# Substitutions in a minibinder against a bacterial GNAT family N-acetyltransferase

The surface covered on this bacterial GNAT family N-acetyltransferase consists of an exposed N-terminal strand, a neighboring helix bearing both hydrophobic and positively charged side chains, and a loop to one side. Variants of an 80-residue minibinder were ranked against it. All structures and effects on binding were computed, and none was measured.

Target sequence: MIRIKAVDAQNIFDVCKLTTNQNGVGTTMEEYLCCNAISIAEAKYYPEMHPNAIYNNNVPIGFFMYQRAEGQADTAAICRFMIDYRFQHKGLGKKAFAYVLRGLKIQGVKKVIIMINDANKIAKKLCLSFGFQFTGKIENGEYYYELEL

Starting binder sequence: GRFVRPPKNGKANVIVEVHKEGPDEYLVVISYHDEEFDEDEALEIEVSPDPDRSAEESVEAIIERTEAVHGEEVLLVVDV

Structure prediction before any mutation:
Amino acid sequence: MIRIKAVDAQNIFDVCKLTTNQNGVGTTMEEYLCCNAISIAEAKYYPEMHPNAIYNNNVPIGFFMYQRAEGQADTAAICRFMIDYRFQHKGLGKKAFAYVLRGLKIQGVKKVIIMINDANKIAKKLCLSFGFQFTGKIENGEYYYELEL
Amino acid sequence: GRFVRPPKNGKANVIVEVHKEGPDEYLVVISYHDEEFDEDEALEIEVSPDPDRSAEESVEAIIERTEAVHGEEVLLVVDV
Repeated sequence: MIRIKAVDAQNIFDVCKLTTNQNGVGTTMEEYLCCNAISIAEAKYYPEMHPNAIYNNNVPIGFFMYQRAEGQADTAAICRFMIDYRFQHKGLGKKAFAYVLRGLKIQGVKKVIIMINDANKIAKKLCLSFGFQFTGKIENGEYYYELEL
Repeated sequence: GRFVRPPKNGKANVIVEVHKEGPDEYLVVISYHDEEFDEDEALEIEVSPDPDRSAEESVEAIIERTEAVHGEEVLLVVDV
């Protein structure tokens, strides 16, 4: 059972322990993004940031964060998405991403933006498989993709 | 109190639970069995008022969008 819920006092440390790197050196977050603790700290001070935990069978397996302006904005930007290395290569990442998009649609989001570092071929392939299209915008080495929900 | 509204057709694959967490503050839990993945899903949404609408209005919109996304009436459980 996949469950998505906000990061809170009960799950924050479990979420911070999730990592995409088994060897602990040079996490993929440090190459393209940041660790989950930095994302959660950002959300503390930027209310448009919404950090969420992803569970499978009551086990925390991943994390995502999206940006959405107050007032039920039509657009959300997915700025963080990761599955812990223990749960990768089992179809859970694609399944979780599908449920992330469905949840945003239920919350009233009409368009999703994702910013992808050009070197991150896995993230690019994932978003293209869901029908995201390149917008033509590149900023700080990140390519902006969008999907209408 | 607790209020339960079953769908008109008597069968629901989607359950929407609405829990009051405070004045104009709600937790909405949406759960269903996803037949494509043969797996259960749950989504928890914290709902607060915003500049354009109350949390109650936002909850009502979430219920409506959930029914539209799933193509069916939901089993609604309100615990306020």

In the starting model, the binder's fourth strand paired with the target's strand through backbone hydrogen bonds to I2 and I4. The binder's third and fourth strands, the loop between them and its first helix covered the target's helix around K95, Y99, R102 and I106. Each step was compared with the reference, meaning the best design up to that point, which at first was the starting binder.

## Step 1: E39Y and E44W

With E39Y and E44W, both in the fourth strand, predicted affinity fell sharply. Binder E39 had formed a salt bridge with target K95, and binder E44 had done so with target R3 and K5. The variant could not be placed reliably on the target. Aromatic rings cannot replace those charge pairs, which may explain the loss.

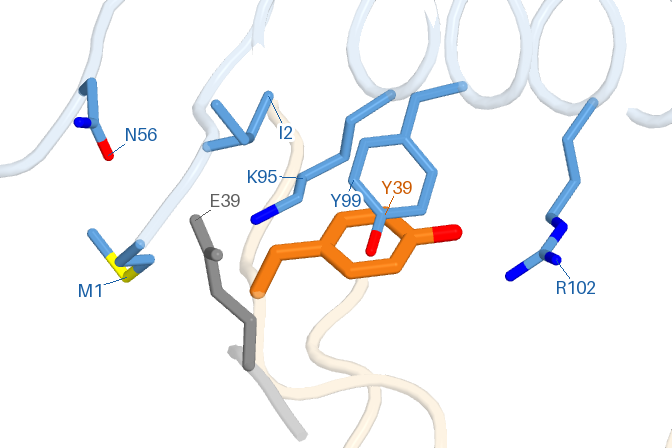
E39Y is laid onto the reference pose near target M1, I2, K95 and Y99, with the old side chain gray, the new one orange and target residues blue. In every panel, a dashed line is a polar contact in that particular model; the description keeps to bonds found in a majority of the models.

## Step 2: D40Y and I62Y

Combining D40Y in the fourth strand with I62Y in the first helix gave a much poorer predicted binder. Binder D40 had rested against target M1 and paired with the backbone of I2, while binder I62 only grazed target I106. No dependable binding mode emerged. A bulky tyrosine might disturb the strand pairing or the binder's own packing, but the contacts did not settle this.

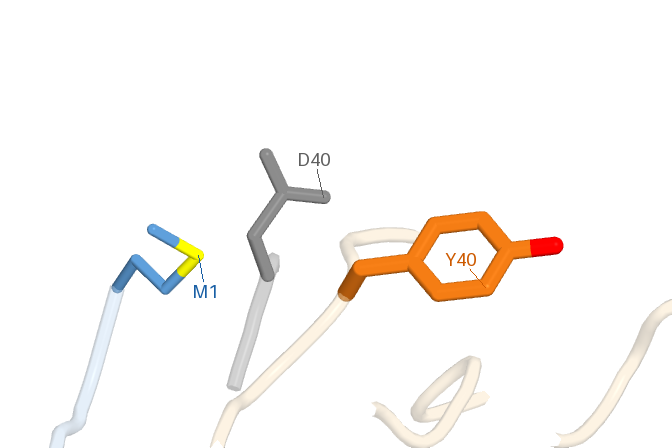
D40Y is shown beside target M1.

## Step 3: E39V and E44L

The pair E39V and E44L was computed to be strongly unfavorable. Aliphatic side chains replaced the glutamates that had paired with target K95, R3 and K5, and the binder's placement became uncertain. Since these smaller residues fared like the aromatics of step 1, lost charge seemed a likelier cause than excess bulk.

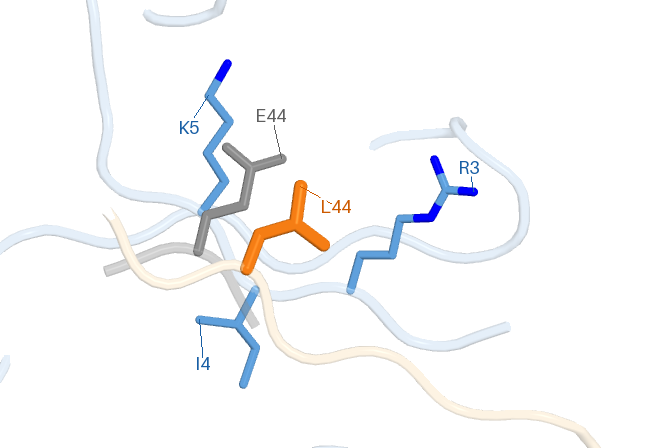
E44L is shown with target R3, I4 and K5.

## Step 4: D40V and S58L

Predicted affinity was essentially unchanged by D40V and the helix substitution S58L, and neither was kept. Binder V40 only brushed target M1 and I2, while binder L58 lay against target Q72 where serine had made a hydrogen bond. Elsewhere, binder D34 lost its salt bridge to target R102, and binder E41 gained one to target K95. Such changes may have balanced out, and neither original side chain appeared essential.

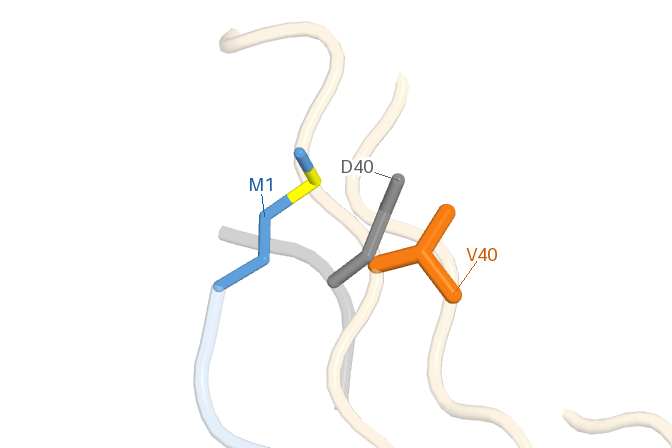
D40V is shown next to target M1.

## Step 5: E41L and L43R

The fourth-strand substitutions E41L and L43R lowered predicted affinity greatly. Binder E41 had touched target Y99 and paired with R102, and binder L43 had nestled against target I4 and G103. The modelled complex was too uncertain to supply new contacts. Placing a charged arginine in that nonpolar patch was a plausible cause, although its effect was not separated from that of E41L.

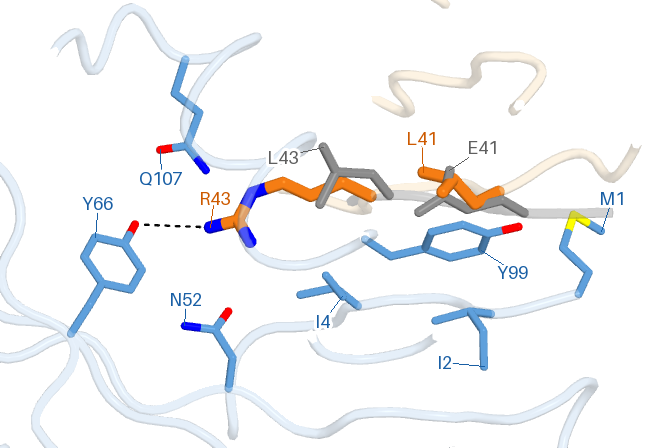
L43R and E41L are shown among target I2, I4, Y99 and Q107.

## Step 6: A42V and P51K

With A42V in the fourth strand and P51K in a loop, predicted affinity rose sharply, and this variant became the reference. Binder V42 kept alanine's backbone hydrogen bonds to target I2 and I4, and reached M1 as well as R3. Binder K51 settled against target G71, which proline had hardly reached, while binder S58 lost its hydrogen bond to target Q72.

Valine favors strand geometry and offers more packing surface than alanine, and replacing proline can let a loop adjust. Either effect, or both, could account for the gain.

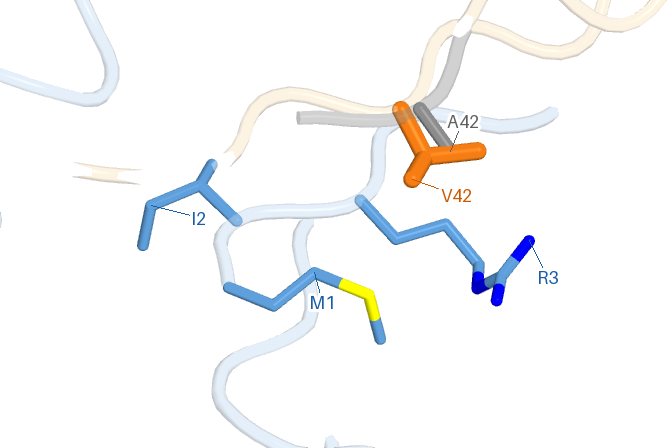
A42V is shown alongside target M1, I2 and R3.

## Step 7: F37L and E41K

The loop substitution F37L, together with E41K, produced a far poorer predicted binder. Binder F37 had covered target K95, A98 and Y99, whereas leucine merely skimmed K95. Binder K41 still touched target Y99, but the salt bridges from binder positions 41 and 34 to target R102 were gone. Reduced coverage of the helix and a positive charge near its basic residues may both have contributed.

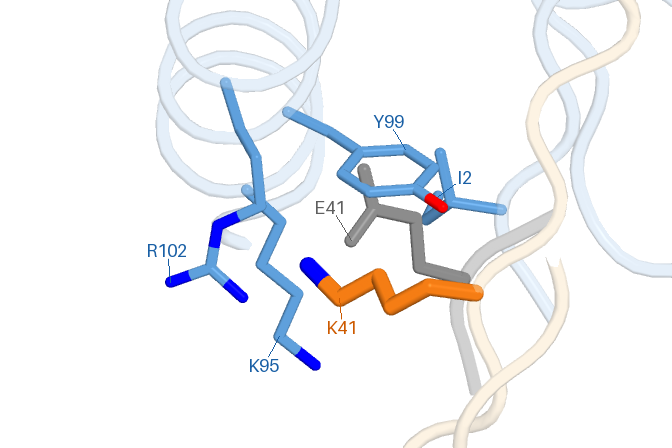
E41K is shown with target I2, K95, Y99 and R102.

## Step 8: F37D and D40E

Introducing F37D and D40E was computed to be highly unfavorable. Binder D37 made no lasting contact with the target, and binder E40 stayed against target M1 but lost the backbone bond to I2. Binder D34 also let go of target Y99. Despite the nearby target lysines, a small acidic residue appeared to be a poor replacement for the phenylalanine ring, though weaker strand pairing could also have mattered.

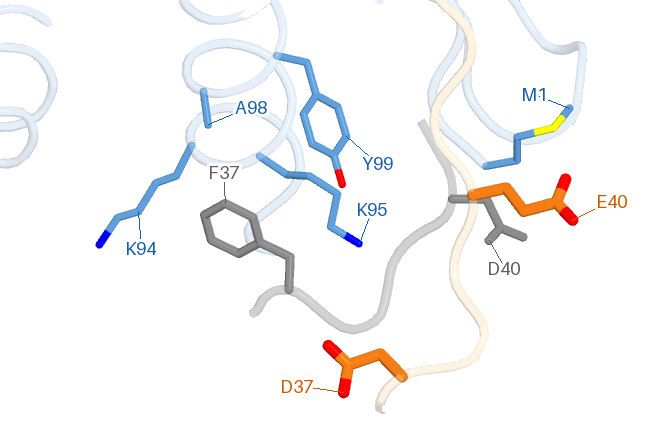
D40E and F37D are shown near target M1, K94, K95, A98 and Y99.

## Step 9: V42W and D52L

The variant carrying V42W and the loop substitution D52L was a comparable predicted binder, so the reference stood. Binder W42 preserved valine's packing on target M1 and R3 and its backbone bonds, suggesting room for a large side chain. Binder L52 gave up aspartate's hydrogen bond to the backbone of target Q72. The salt bridge between binder E41 and target R102 also disappeared, with no evident net cost.

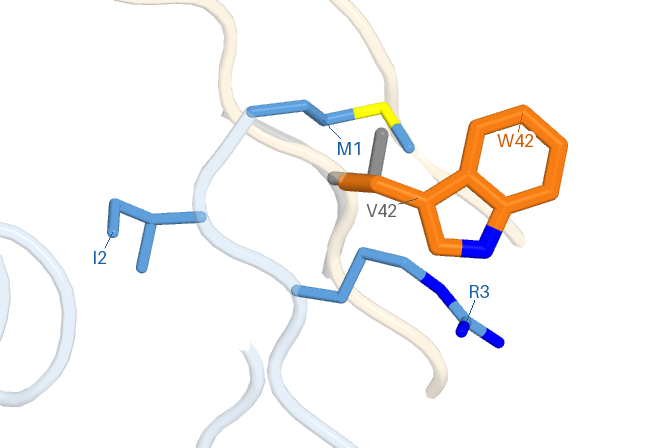
V42W is shown beside target M1, I2 and R3.

## Step 10: Y32K and H70N

Predicted affinity dropped steeply with Y32K in the third strand and H70N in the first helix. Both original binder rings had leaned on target R102, and the variant had no trustworthy docked arrangement. Aromatic rings suit arginine's flat charged group, whereas lysine could repel it and asparagine offers less surface. Their separate effects remained unknown.

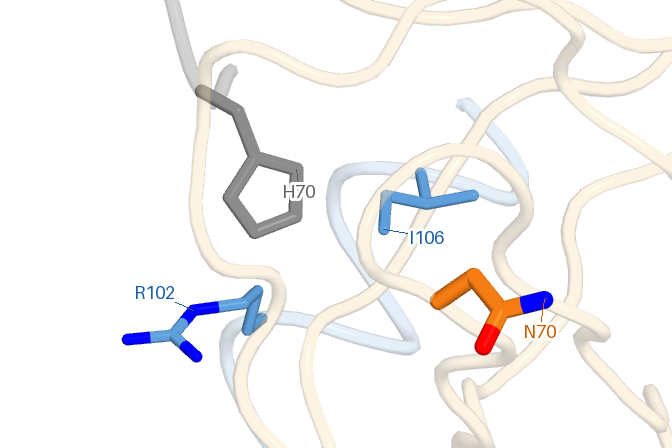
H70N is laid onto the reference pose near target R102 and I106.

## Step 11: F37L and K51S

Pairing F37L with K51S gave a poorer predicted binder. Binder L37 had no stable hold on the target's helix, and binder S51 just grazed target E70 where lysine had rested on G71. Binder D34 lost its links to target Y99 and R102, as in step 7. This recurrence suggested that the phenylalanine helps seat the neighboring strand, although F37L was never tested alone.

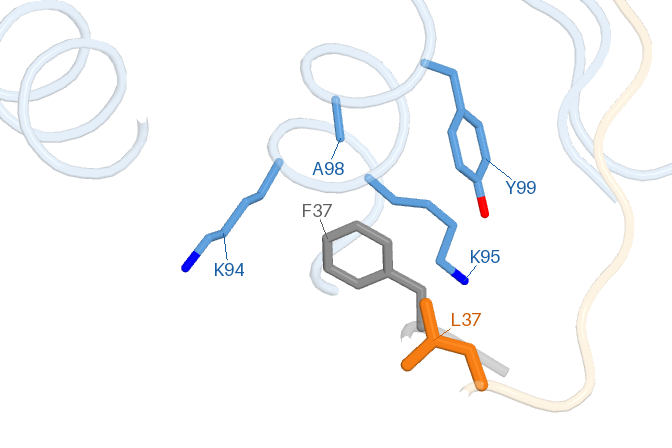
F37L is shown with target K94, K95, A98 and Y99.

## Step 12: E41V and D50T

E41V and the loop substitution D50T were together computed to be favorable, and both were carried into the reference. Binder V41 stayed against target Y99 but gave up the salt bridge to R102. Binder T50 lay against target E70, where aspartate had contacted G71 and Q72, and the backbone of binder K51 gained a hydrogen bond to that same glutamate.

Target R102 also lost its salt bridge with binder D34 while gaining a hydrogen bond with binder H70. A strand-favoring valine beside the tyrosine, the shifted loop contacts, or both may have outweighed the lost charge pairs.

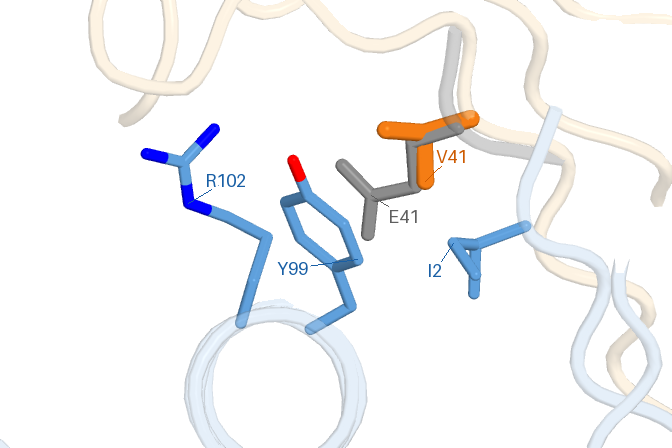
E41V is shown among target I2, Y99 and R102.

## Step 13: E39Q and E46K

Predicted affinity held about level with E39Q and E46K in the fourth strand, and neither was retained. Binder Q39 replaced the salt bridge to target K95 with a hydrogen bond and still touched I2 and Y99, though no longer M1. Binder K46 made lighter contact with target A6 than glutamate had. A neutral polar residue therefore seemed adequate at binder position 39.

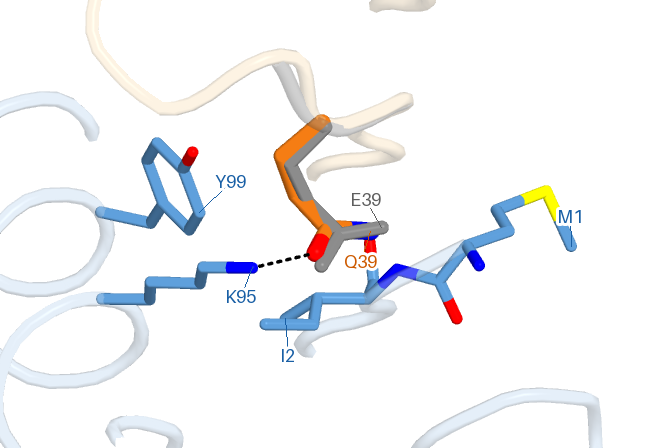
E39Q is shown near target M1, I2, K95 and Y99.

## Step 14: V42G and I45G

With V42G and I45G in the fourth strand, predicted affinity fell. Binder G42 retained the backbone bonds to target I2 and I4 but no longer covered M1 or R3, and binder G45 lost touch with target Q107. Glycine removes packing surface and makes a strand more flexible, so side chains along this strand probably add something beyond backbone pairing.

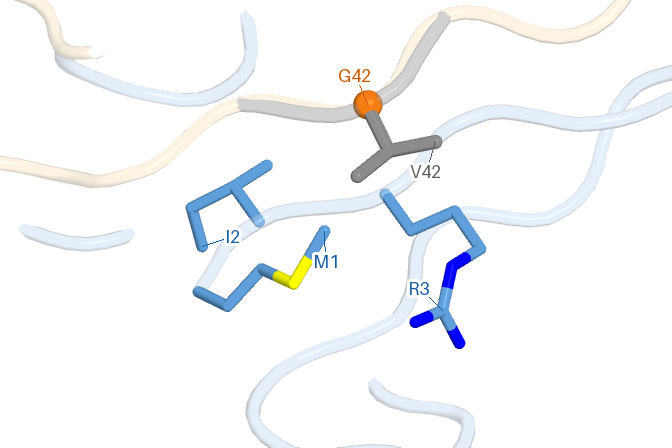
V42G is shown next to target M1, I2 and R3.

## Step 15: D34W and E39I

D34W in the third strand, combined with E39I, made a much poorer predicted binder. Binder W34 spread over target A98, Y99 and R102 but lacked aspartate's hydrogen bond to Y99. Binder I39 touched target I2 and K95 without the former salt bridge or the hydrogen bond to the M1 backbone. Binder H70 also lost its bond to target R102. The added packing and new hydrogen bonds elsewhere apparently did not compensate.

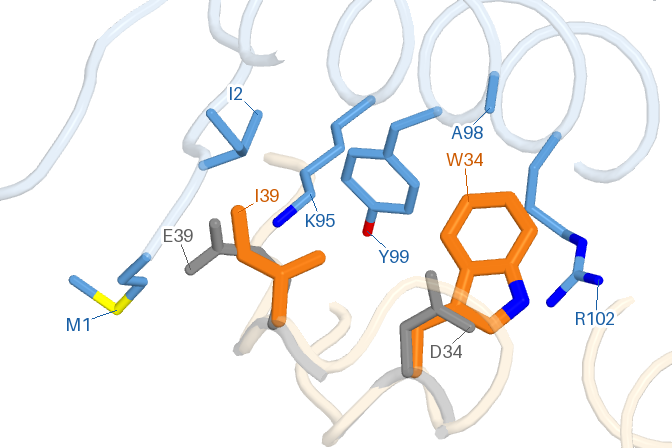
E39I and D34W are shown with target M1, I2, K95, A98, Y99 and R102.

## Step 16: E39Q and E44G

The combination of E39Q and E44G was computed to be markedly unfavorable. Binder E39 had paired with target K95, while binder E44 had paired with target R3, lain against K5 and bonded to the I4 backbone. The variant found no convincing position on the target. Because E39Q was tolerated in step 13, E44G was the likelier cause, perhaps through lost charge and a looser strand.

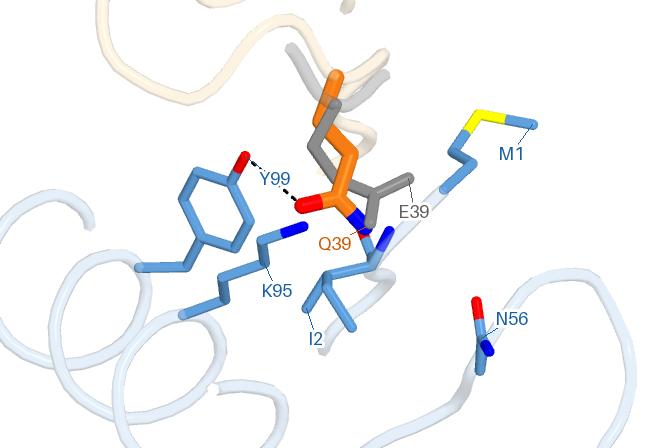
E39Q is shown beside target M1, I2, N56, K95 and Y99.

## The resulting design

The best design overall was the reference from step 12, carrying E41V, A42V, D50T and P51K. It was a far better predicted binder than the start, and its interface was modelled with confidence.

Final binder sequence: GRFVRPPKNGKANVIVEVHKEGPDEYLVVISYHDEEFDEDVVLEIEVSPTKDRSAEESVEAIIERTEAVHGEEVLLVVDV

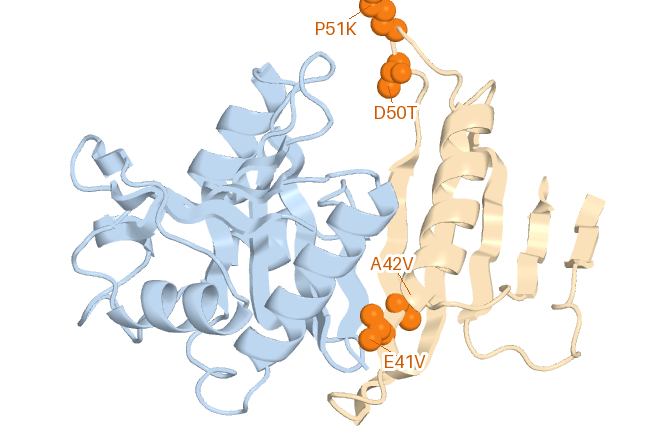
The whole final complex is shown with the target pale blue, the binder pale orange and the side chains that differ from the start as orange spheres.

## What this target wants from a binder

The predictions favor a binder strand that pairs with target I2 and I4 through the backbone at binder positions 40, 42 and 44. They favor hydrophobic side chains along it: V41 against target Y99, valine or a larger residue at 42 over target M1 and R3, L43 against target I4, and I45 beside target Q107. Because substitutions came in pairs, these individual preferences are inferences.

Around that packing, the predictions favor glutamate at binder position 44 facing target R3, and glutamate or glutamine at 39 facing target K95. The target's helix was best served by binder F37, a hydrogen-bonding D34, and the rings of Y32 and H70. Binder T50 and K51 engaged the target's loop at E70, while binder positions 46, 52 and 58 seemed more permissive.

The predictions argue against nonpolar residues at binder positions 39 and 44, positive charges at 32, 41 and 43, smaller side chains at 37, and glycine in the pairing strand.